# Side-chain substitutions in a minibinder against a gamma-glutamylcyclotransferase family protein

The target is a gamma-glutamylcyclotransferase family protein from Clostridiaceae, and the sequence used may represent a single domain. Its site combines a C-terminal helix, a neighbouring stretch rich in phenylalanine and asparagine, and a pocket lined by tyrosines and glutamates. The binder is a 65-residue minibinder with two helices and a C-terminal tail.

Target sequence: MLETKVNMEVEEVKNVFVYGSLMNNFFNYERYLRDIILDRKKARVKGKLYHLAKRGYPALVDGKDFVYGELISFKNFKENLKILDKMEGYIRENDSSNEYNRILTDVEVLEGESARIQKAYVYKYNDKNNKIDKNDIYVHHGDWRKFMIQYIS

Starting binder sequence: SESEVRERIARILRRYIRELKRELRNALKNGGDEDVMERLLGTVQFLEKLLRYLEGDDDYPPFRV

Computed backbone of the complex, before any changes:
């Protein structure tokens, strides 16, 4: 009998890095994540962070800064990832109509004695098809929560 | 009238937003609970978007990220 092995697979990526209103206690966390969240850890990625002033939410683009947020896991990952895709305006890979692109990136987990790097999905702003304009605000320290507390207060 | 109702609601929202911002500033000054400050921030953000919609911003953007 030919062996058809079900490989002991390395678990596929089941985490998302969030850096805006999907973070704990923000509007989209309460709307999309509260009832399904499994784990939430402080984390950062390499990039550059803007606040989209007219829209009121952040944009992660390529860059050399650190951008701070949360590495999350949640129930029914594939199904709920599709819900997040729709909310983020991600249609499909390489679609010029995407507002955000879901990509795989290295994420540094900031909890514990030593930093750990792991792969996770992130919603990166599609700045090739949606310009960052001069009214948008560069968040130089990379922390949208900290920025919003100062910006709103 | 519809216009008078909209204006009254807008006035109430502005008052609540001002009060919540004051609470956020006090929490920052006093080293308040991070979770409380984050909830205050999220509430202010939502109310400001609602106020923009109420004041005639018909292109109210969807919430992203």
């Amino acid at each position: 009998m030919l062996e058809t092995k079900v490989n002991m697979e390395v678990e596929e990526v089941k985490n998302v890095f969030v850096y805006g209103s999907l973070m704990n206690n923000f509007f989209n966390y309460e709307r999309y994540l509260r009832d399904i969240i499994l784990d939430r850890k402080k984390a950062r990625v390499k990039g550059k962070l803007y606040h989209l002033a007219k829209r009121g939410y952040p944009a992660l683009v390529d860059g050399k800064d650190f951008v701070y947020g949360e590495l999350i896991s949640f129930k029914n990952f594939k199904e709920n990832l599709k819900i997040l895709d729709k909310m983020e305006g991600y249609i499909r890979e390489n679609d010029s109509s995407n507002e955000y692109n879901r990509i795989l990136t290295d994420v540094e987990v900031l909890e514990g004695e030593s930093a750990r790097i792991q792969k996770a999905y992130v919603y990166k702003y599609n700045d090739k098809n949606n310009k960052i304009d001069k009214n948008d605000i560069y968040v130089h320290h990379g922390d949208w929560r900290k920025f919003m507390i100062q910006y709103i207060s | 009238s519809e216009s008078e109702v909209r204006e009254r609601i807008a006035r109430i929202l502005r008052r609540y937003i001002r009060e919540l911002k004051r609470e956020l500033r006090n929490a920052l000054k006093n080293g308040g609970d991070e979770d409380v400050m984050e909830r205050l921030l999220g509430t202010v953000q939502f109310l400001e978007k609602l106020l923009r919609y109420l004041e005639g911003d018909d292109d109210y953007p969807p919430f992203r990220v």

All structures and binding effects described here come from computation, and none is a laboratory measurement. Each candidate carries substitutions in the binder and is compared with the parent sequence, meaning the best design up to that point.

## The tail and the second helix

The first candidate, p.Tyr60Phe, removes the hydroxyl from a tail residue that has no stable contact with the target. Predicted binding is essentially unchanged, and the starting design remains the parent. Phe60 also stays clear of the target, so the hydroxyl appears to have no role in recognition.

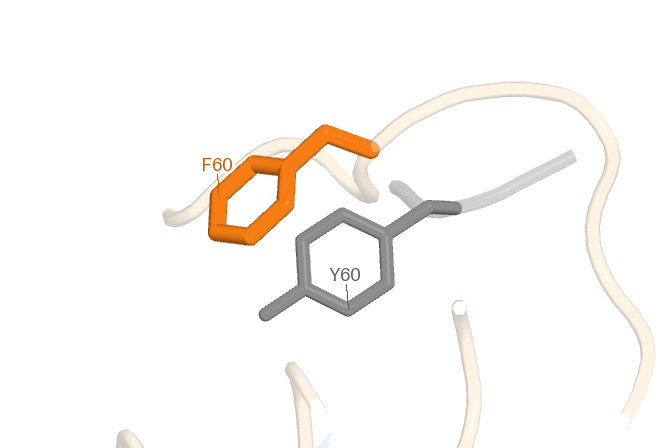
The p.Tyr60Phe site, with the parent overlaid on the new pose and no target residue near enough to draw; in close-ups, old side chains are gray, new ones orange and target residues blue. These views use one predicted model apiece and draw its polar contacts as dashes; the discussion ignores those that don't recur across predictions.

In p.Arg39Lys/p.Gln45Met/p.Asp59Glu, two substitutions fall in the second helix and one in the tail. Arg39 only grazes target Asn25, Gln45 hydrogen-bonds to the backbone of target Gly56, and Asp59 has no lasting contact. The combination is predicted to boost binding greatly and becomes the parent sequence.

Met45 now lies against target Phe26, Phe27, Trp144 and Met148. Lys39 rests on target Asn25, Glu59 brushes target Arg55, and the unchanged Glu48 reaches target Ile152. A flexible, nonpolar methionine plausibly suits the aromatic cluster better than a polar amide does, although the gain cannot be assigned to any one substitution.

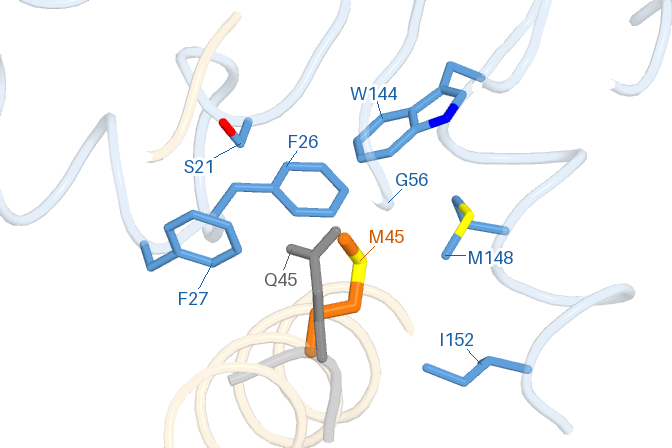
The p.Gln45Met substitution among target Phe26, Phe27, Gly56, Trp144, Met148 and Ile152.

The next candidate is p.Leu41Phe/p.Arg52Gln/p.Arg64Lys. Leu41 sits against target Phe26, Met148, Ile149 and Ile152, while Arg52 lightly touches target Lys54 and Arg55. In the tail, Arg64 lies along target Tyr57, Glu88, Glu99 and Tyr100 and forms a salt bridge with Glu99. It also hydrogen-bonds to the backbone of target Met87 and, through its own backbone, to target Ser21.

This candidate ranks far lower and is discarded. No reliable bound arrangement emerges, so its contacts cannot be read. Crowding by the phenylalanine ring and disturbance of the tail are both possible causes.

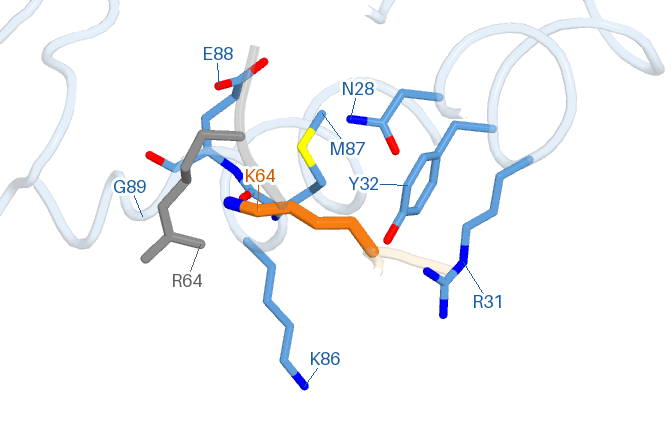
The p.Arg64Lys substitution, with the candidate superimposed on the parent's pose, near target Asn28, Met87, Glu88 and Gly89.

Tested alone, p.Arg64Lys keeps the positive charge at the position that pairs with target Glu99 but shortens the side chain. Predicted binding is weaker, and arginine stays. Lys64 has only a glancing contact with target Asn28. The adjacent Val65 loses its packing on target Tyr19 and its backbone hydrogen bonds to target Ser21 and Leu22. In this parent, arginine's reach and broad guanidinium group seem to help seat the whole end of the tail.

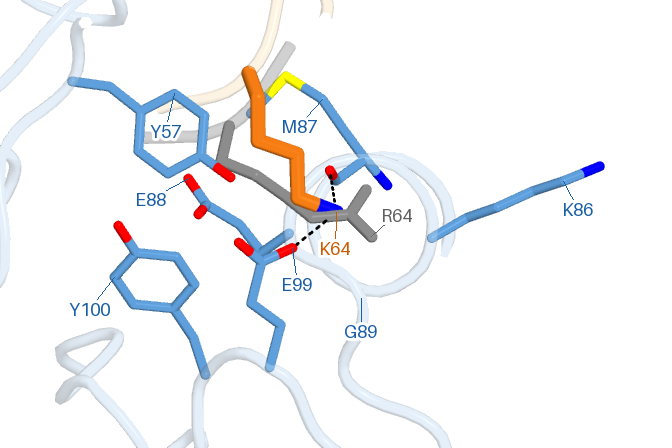
The p.Arg64Lys substitution with target Tyr57, Met87, Glu88, Glu99 and Tyr100.

## The helices and the tail around target Phe27

The substitution p.Gly42Ser adds a small polar side chain where the second helix just skims target Asn25 and Phe26. It outperforms the parent in silico and is carried forward. Ser42 nestles against target Phe26 and hydrogen-bonds to the backbone of target Phe27. Binder Asp35 regains a hydrogen bond to target Asn25, while Arg64 loses its backbone bond to target Ser21. Serine probably fills a small gap while supplying a partner for an exposed backbone group.

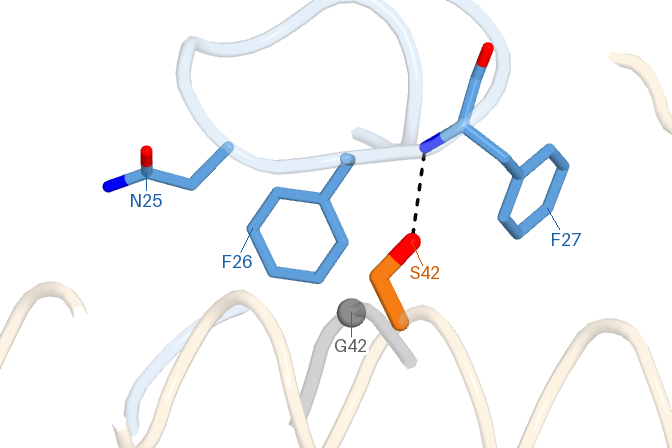
The p.Gly42Ser substitution beside target Asn25, Phe26 and Phe27.

In the first helix, p.Arg15Lys exchanges one basic residue for another at a position with no persistent target contact. The ranking hardly moves, and the parent is retained. Lys15 is equally uninvolved, which probably explains the indifference.

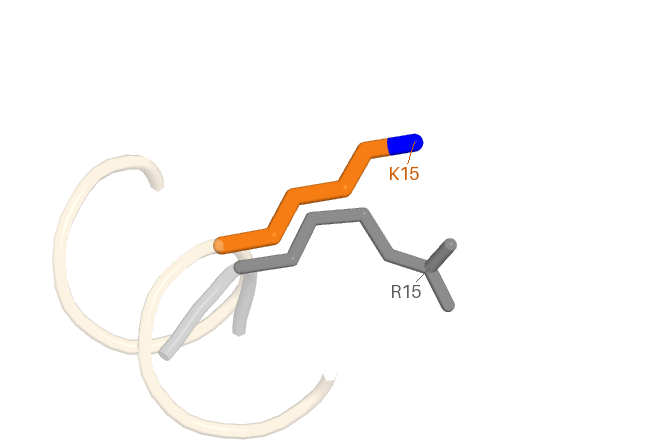
The p.Arg15Lys site, with no target residue close enough to be drawn.

The candidate p.Asp35Lys/p.Ser42Ala/p.Phe63Leu alters the partners of a single target segment. Asp35 hydrogen-bonds to target Asn25, and Ser42 engages target Phe26 and the Phe27 backbone. Phe63 leans on target Phe27 and bonds through its backbone to target Asn28. Together the substitutions are predicted to diminish binding, and none is kept.

Lys35 makes no stable contact, and Ala42 touches target Asn25 and Phe26 but lacks serine's hydrogen bond. Leu63 preserves the contacts of phenylalanine. Elsewhere, Glu38 stops packing on target Asn25 and Arg64 recovers its bond to target Ser21. The missing hydrogen bonds at positions 35 and 42 are a reasonable explanation, but the individual effects are unresolved.

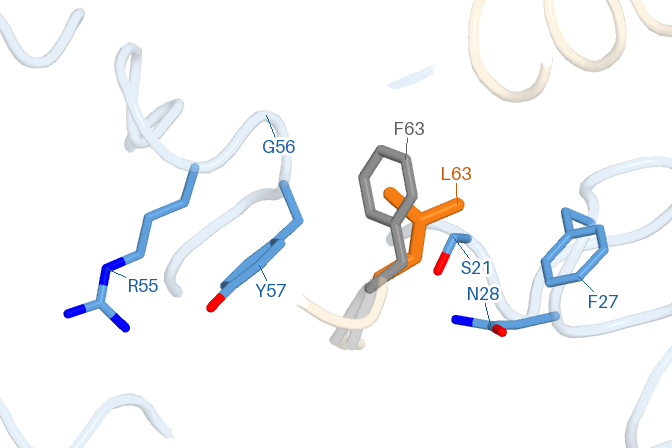
The p.Phe63Leu substitution near target Ser21, Phe27, Asn28 and Tyr57.

The substitution p.Tyr60Phe recurs in the parent containing Ser42, where Tyr60 still lacks a steady partner. Predicted binding is comparable, so tyrosine remains. Phe60 likewise forms no lasting contact.

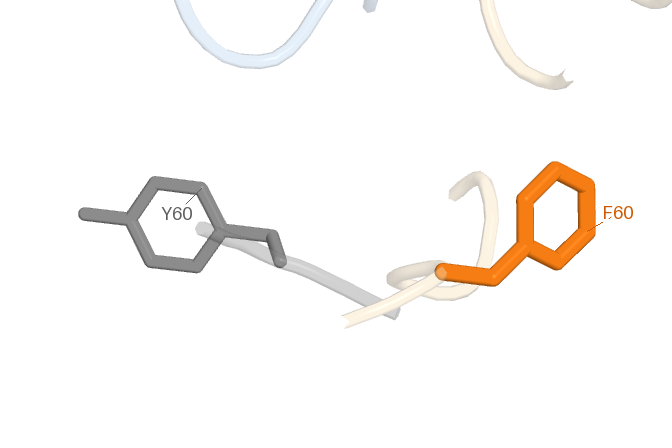
The p.Tyr60Phe site, with the parent overlaid on the new pose and no target residue within drawing range.

## Contacts with the target's C-terminal helix and Phe27

With p.Val44Lys, a long, charged side chain replaces a small hydrophobic one that rests on target Ile152. The candidate underperforms in silico and is set aside. Lys44 finds no stable contact. In the first helix, Leu24 and Arg25 lose target Ser153, and Leu24 moves onto target Ile152. The likely cost is the loss of a compact nonpolar contact, together with a shift in how the first helix sits.

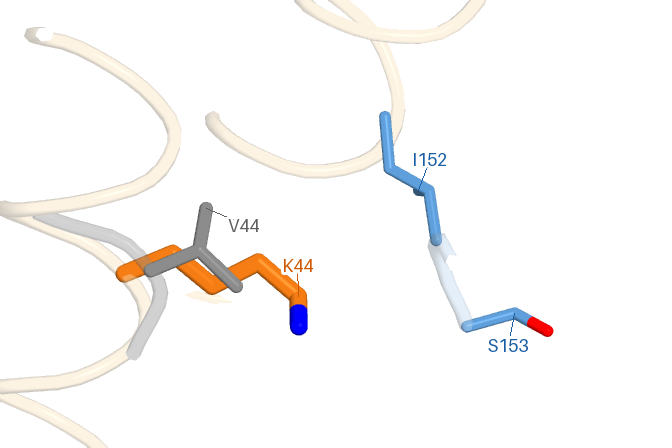
The p.Val44Lys substitution next to target Ile152 and Ser153.

One turn further along, p.Glu48Lys reverses the charge of another residue touching target Ile152. It ranks level with the parent and is not adopted. Lys48 keeps that contact, while binder Arg52 gains a hydrogen bond to the backbone of target Lys54 and Val65 picks up target Tyr57. Position 48 probably meets the isoleucine through the hydrocarbon stem that both side chains share, leaving the charge unimportant.

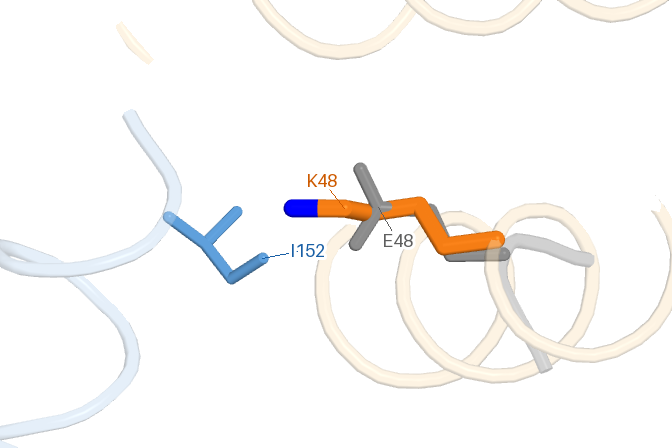
The p.Glu48Lys substitution alongside target Ile152.

Back in the tail, p.Phe63Ser removes the ring that lies on target Phe27, from a residue whose backbone also bonds to target Asn28. Predicted binding is weaker, and phenylalanine is retained. Ser63 hydrogen-bonds to target Asn28 and Arg64 regains its bond to target Ser21, but the packing on Phe27 disappears. These polar contacts apparently cannot replace the nonpolar cover that phenylalanine, or leucine in the earlier candidate, provides.

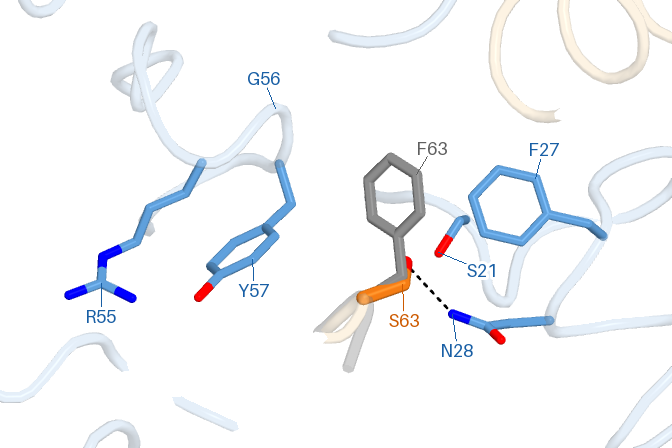
The p.Phe63Ser substitution near target Ser21, Phe27, Asn28 and Tyr57.

## The second helix between target Asn25 and Ile152

The candidate p.Leu41Ile changes the branching, but not the size, of the residue set among target Phe26, Met148, Ile149 and Ile152. No appreciable change in binding is predicted, and the parent stands. Ile41 keeps these partners except Ile152, and binder Glu38 gains contact with target Phe26. The patch seems to accept either shape.

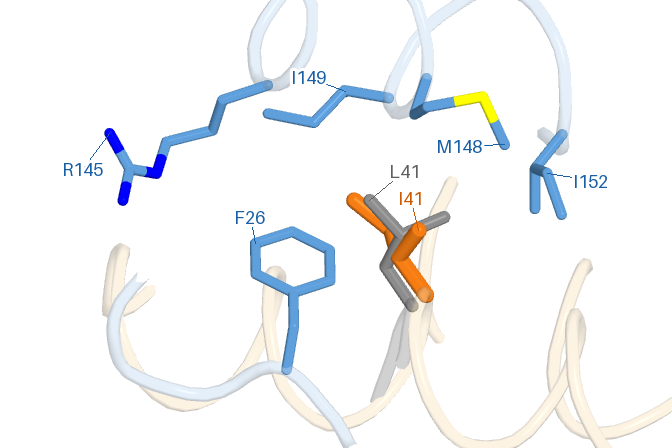
The p.Leu41Ile substitution among target Phe26, Met148, Ile149 and Ile152.

The substitution p.Lys39Thr shortens a side chain that lies against target Asn25. This candidate ranks lower and is dropped. Thr39 scarcely reaches the asparagine, and threonine is also less suited to a helix. Lysine's ability to lie along Asn25 may therefore matter. Length alone would not explain it, since the original arginine also made only slight contact.

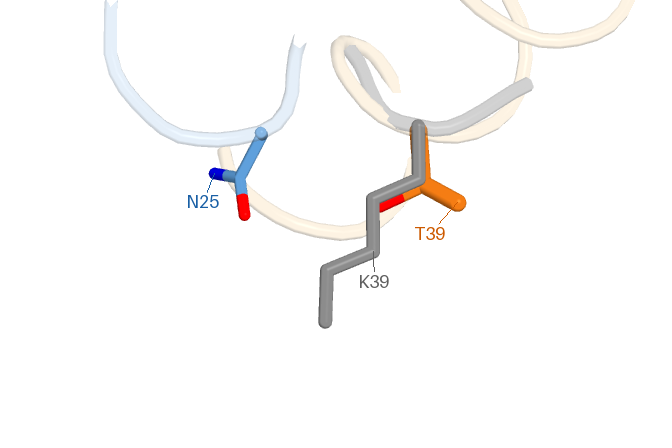
The p.Lys39Thr substitution beside target Asn25.

Next, p.Glu38Ala truncates a glutamate that touches and hydrogen-bonds to target Asn25 and forms a salt bridge with target Arg145. It performs about as well as the parent in silico, and glutamate stays. Ala38 retains only the packing on Asn25, while Pro61 in the tail gains contact with target Arg55. The salt bridge appears dispensable, perhaps because water competes for these charges or because alanine's helix preference offsets the loss.

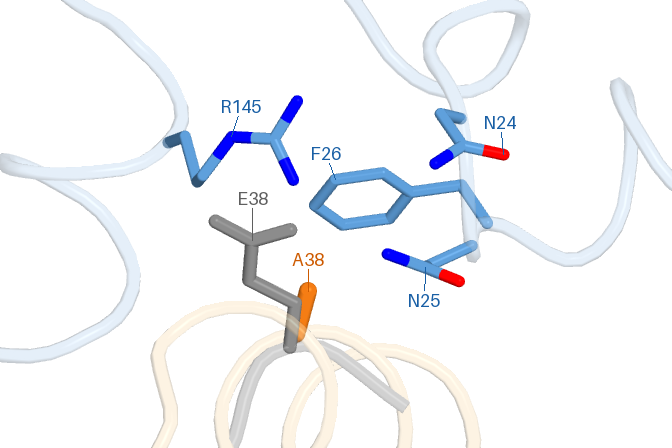
The p.Glu38Ala substitution with target Asn24, Asn25, Phe26 and Arg145.

In p.Asp35Ser, a neutral hydroxyl replaces the carboxylate that hydrogen-bonds to target Asn25. Predicted binding holds steady, leaving the parent in place. Ser35 preserves the hydrogen bond, which the earlier lysine did not. A short polar side chain thus seems sufficient, with no need for negative charge.

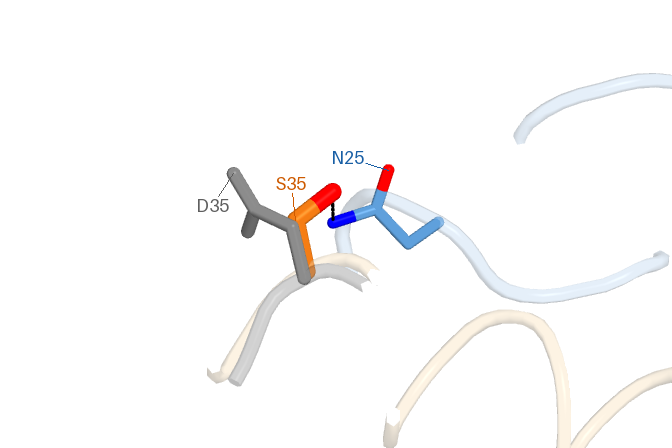
The p.Asp35Ser substitution next to target Asn25.

The candidate p.Leu41Thr places a smaller, partly polar residue where leucine meets target Phe26, Met148, Ile149 and Ile152. It is predicted to boost binding and becomes the parent sequence. Thr41 retains all of leucine's partners. In addition, binder Lys21 reaches target Ser153, Leu28 reaches target Gln150, and Glu38 reaches target Phe26.

The reduced bulk may let both binder helices settle closer to the target. This reading fits the neutral result with isoleucine, which is branched like threonine but as large as leucine. It is also compatible with the low rank of the candidate containing Phe41, although that one carried other substitutions.

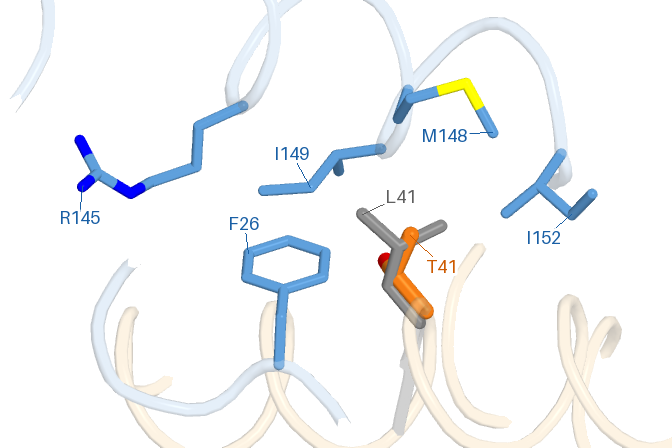
The p.Leu41Thr substitution among target Phe26, Met148, Ile149 and Ile152.

## The tail and the tyrosine-lined pocket

In the parent containing Thr41, p.Tyr60Phe again modifies a ring with no stable target contact. The ranking is similar, and the substitution is not kept. Phe60 remains outside the interface, as it does in the earlier backgrounds.

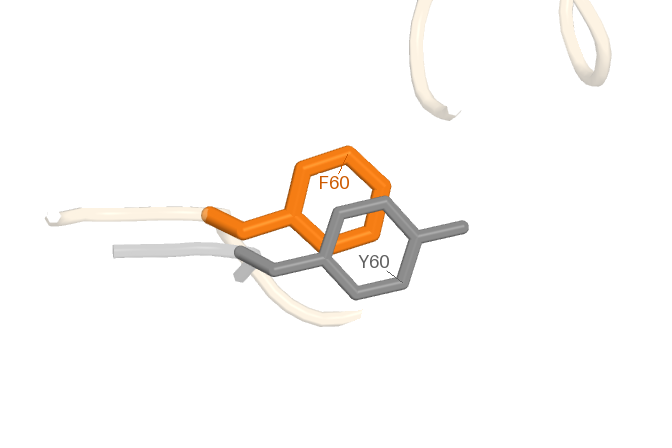
The p.Tyr60Phe site, with no target residue near enough to be shown.

The substitution p.Arg64Lys also recurs. Here Arg64 lies against target Tyr57, Met87, Glu88, Glu99 and Tyr100, with a hydrogen bond to the Met87 backbone and a salt bridge to Glu99. Predicted binding is about the same, and arginine is retained. This time Lys64 reproduces all of these contacts, while Val65 gains target Tyr57 and loses its backbone bond to target Leu22.

Lysine can evidently occupy the pocket in some backgrounds. Ser42 and Thr41 may steady the pose enough to allow this, but the contacts do not show how.

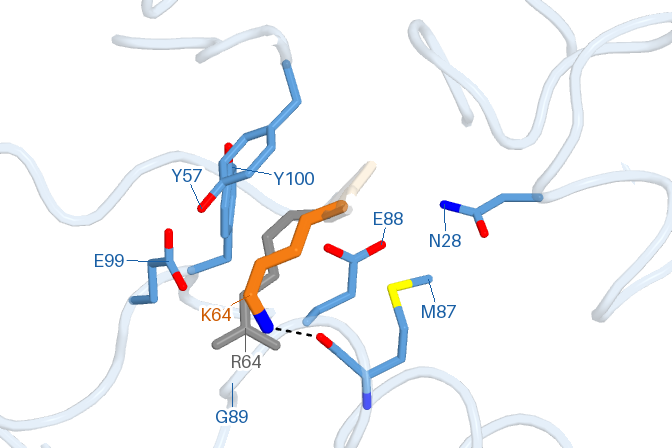
The p.Arg64Lys substitution with target Tyr57, Met87, Glu88, Glu99 and Tyr100.

## The resulting interface

The best design overall carries p.Arg39Lys/p.Leu41Thr/p.Gly42Ser/p.Gln45Met/p.Asp59Glu. It ranks far higher than the starting binder, and its interface is modelled with confidence.

Final binder sequence: SESEVRERIARILRRYIRELKRELRNALKNGGDEDVMEKLTSTVMFLEKLLRYLEGDDEYPPFRV

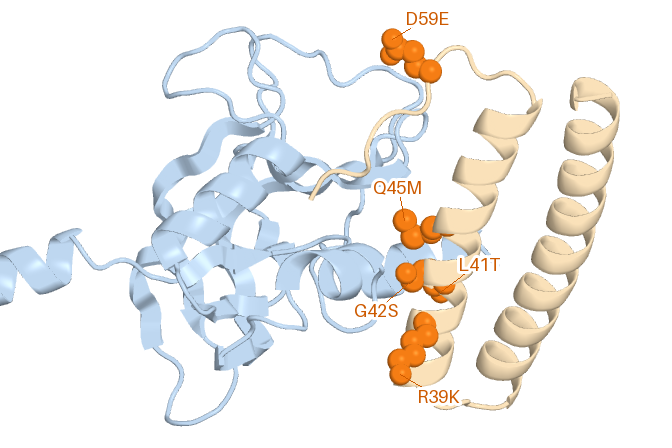
The whole final complex, with the target in pale blue, the binder in pale orange and side chains that differ from the start as orange spheres.

The predictions favor a second helix that fits closely against the target's hydrophobic surface. Position 41 does best with a compact threonine, and position 42 with a serine that can bond to the backbone of target Phe27. Position 44 suits a small nonpolar residue against target Ile152. Methionine at 45 fits among target Phe26, Phe27, Trp144 and Met148, although its contribution is never isolated. Around target Asn25, the models prefer lysine to threonine at 39 and accept aspartate or serine at 35. In the first helix, Lys21, Leu24, Arg25 and Leu28 contact the target's C-terminal end but are not varied.

In the tail, the predictions favor a large hydrophobic residue at 63 to cover target Phe27. They also favor a long basic residue at 64 to reach target Glu99, with arginine more dependable than lysine. Val65, also unvaried, sits against target Tyr19, Pro58 and Tyr100 and bonds to the backbone of target Ser21 and Leu22.

The substitutions tested singly at 15, 38, 48 and 60 make little predicted difference. The models argue against lysine at 44, threonine at 39, a small polar residue at 63 and, less certainly, added bulk at 41 or the joint loss of hydrogen bonds at 35 and 42.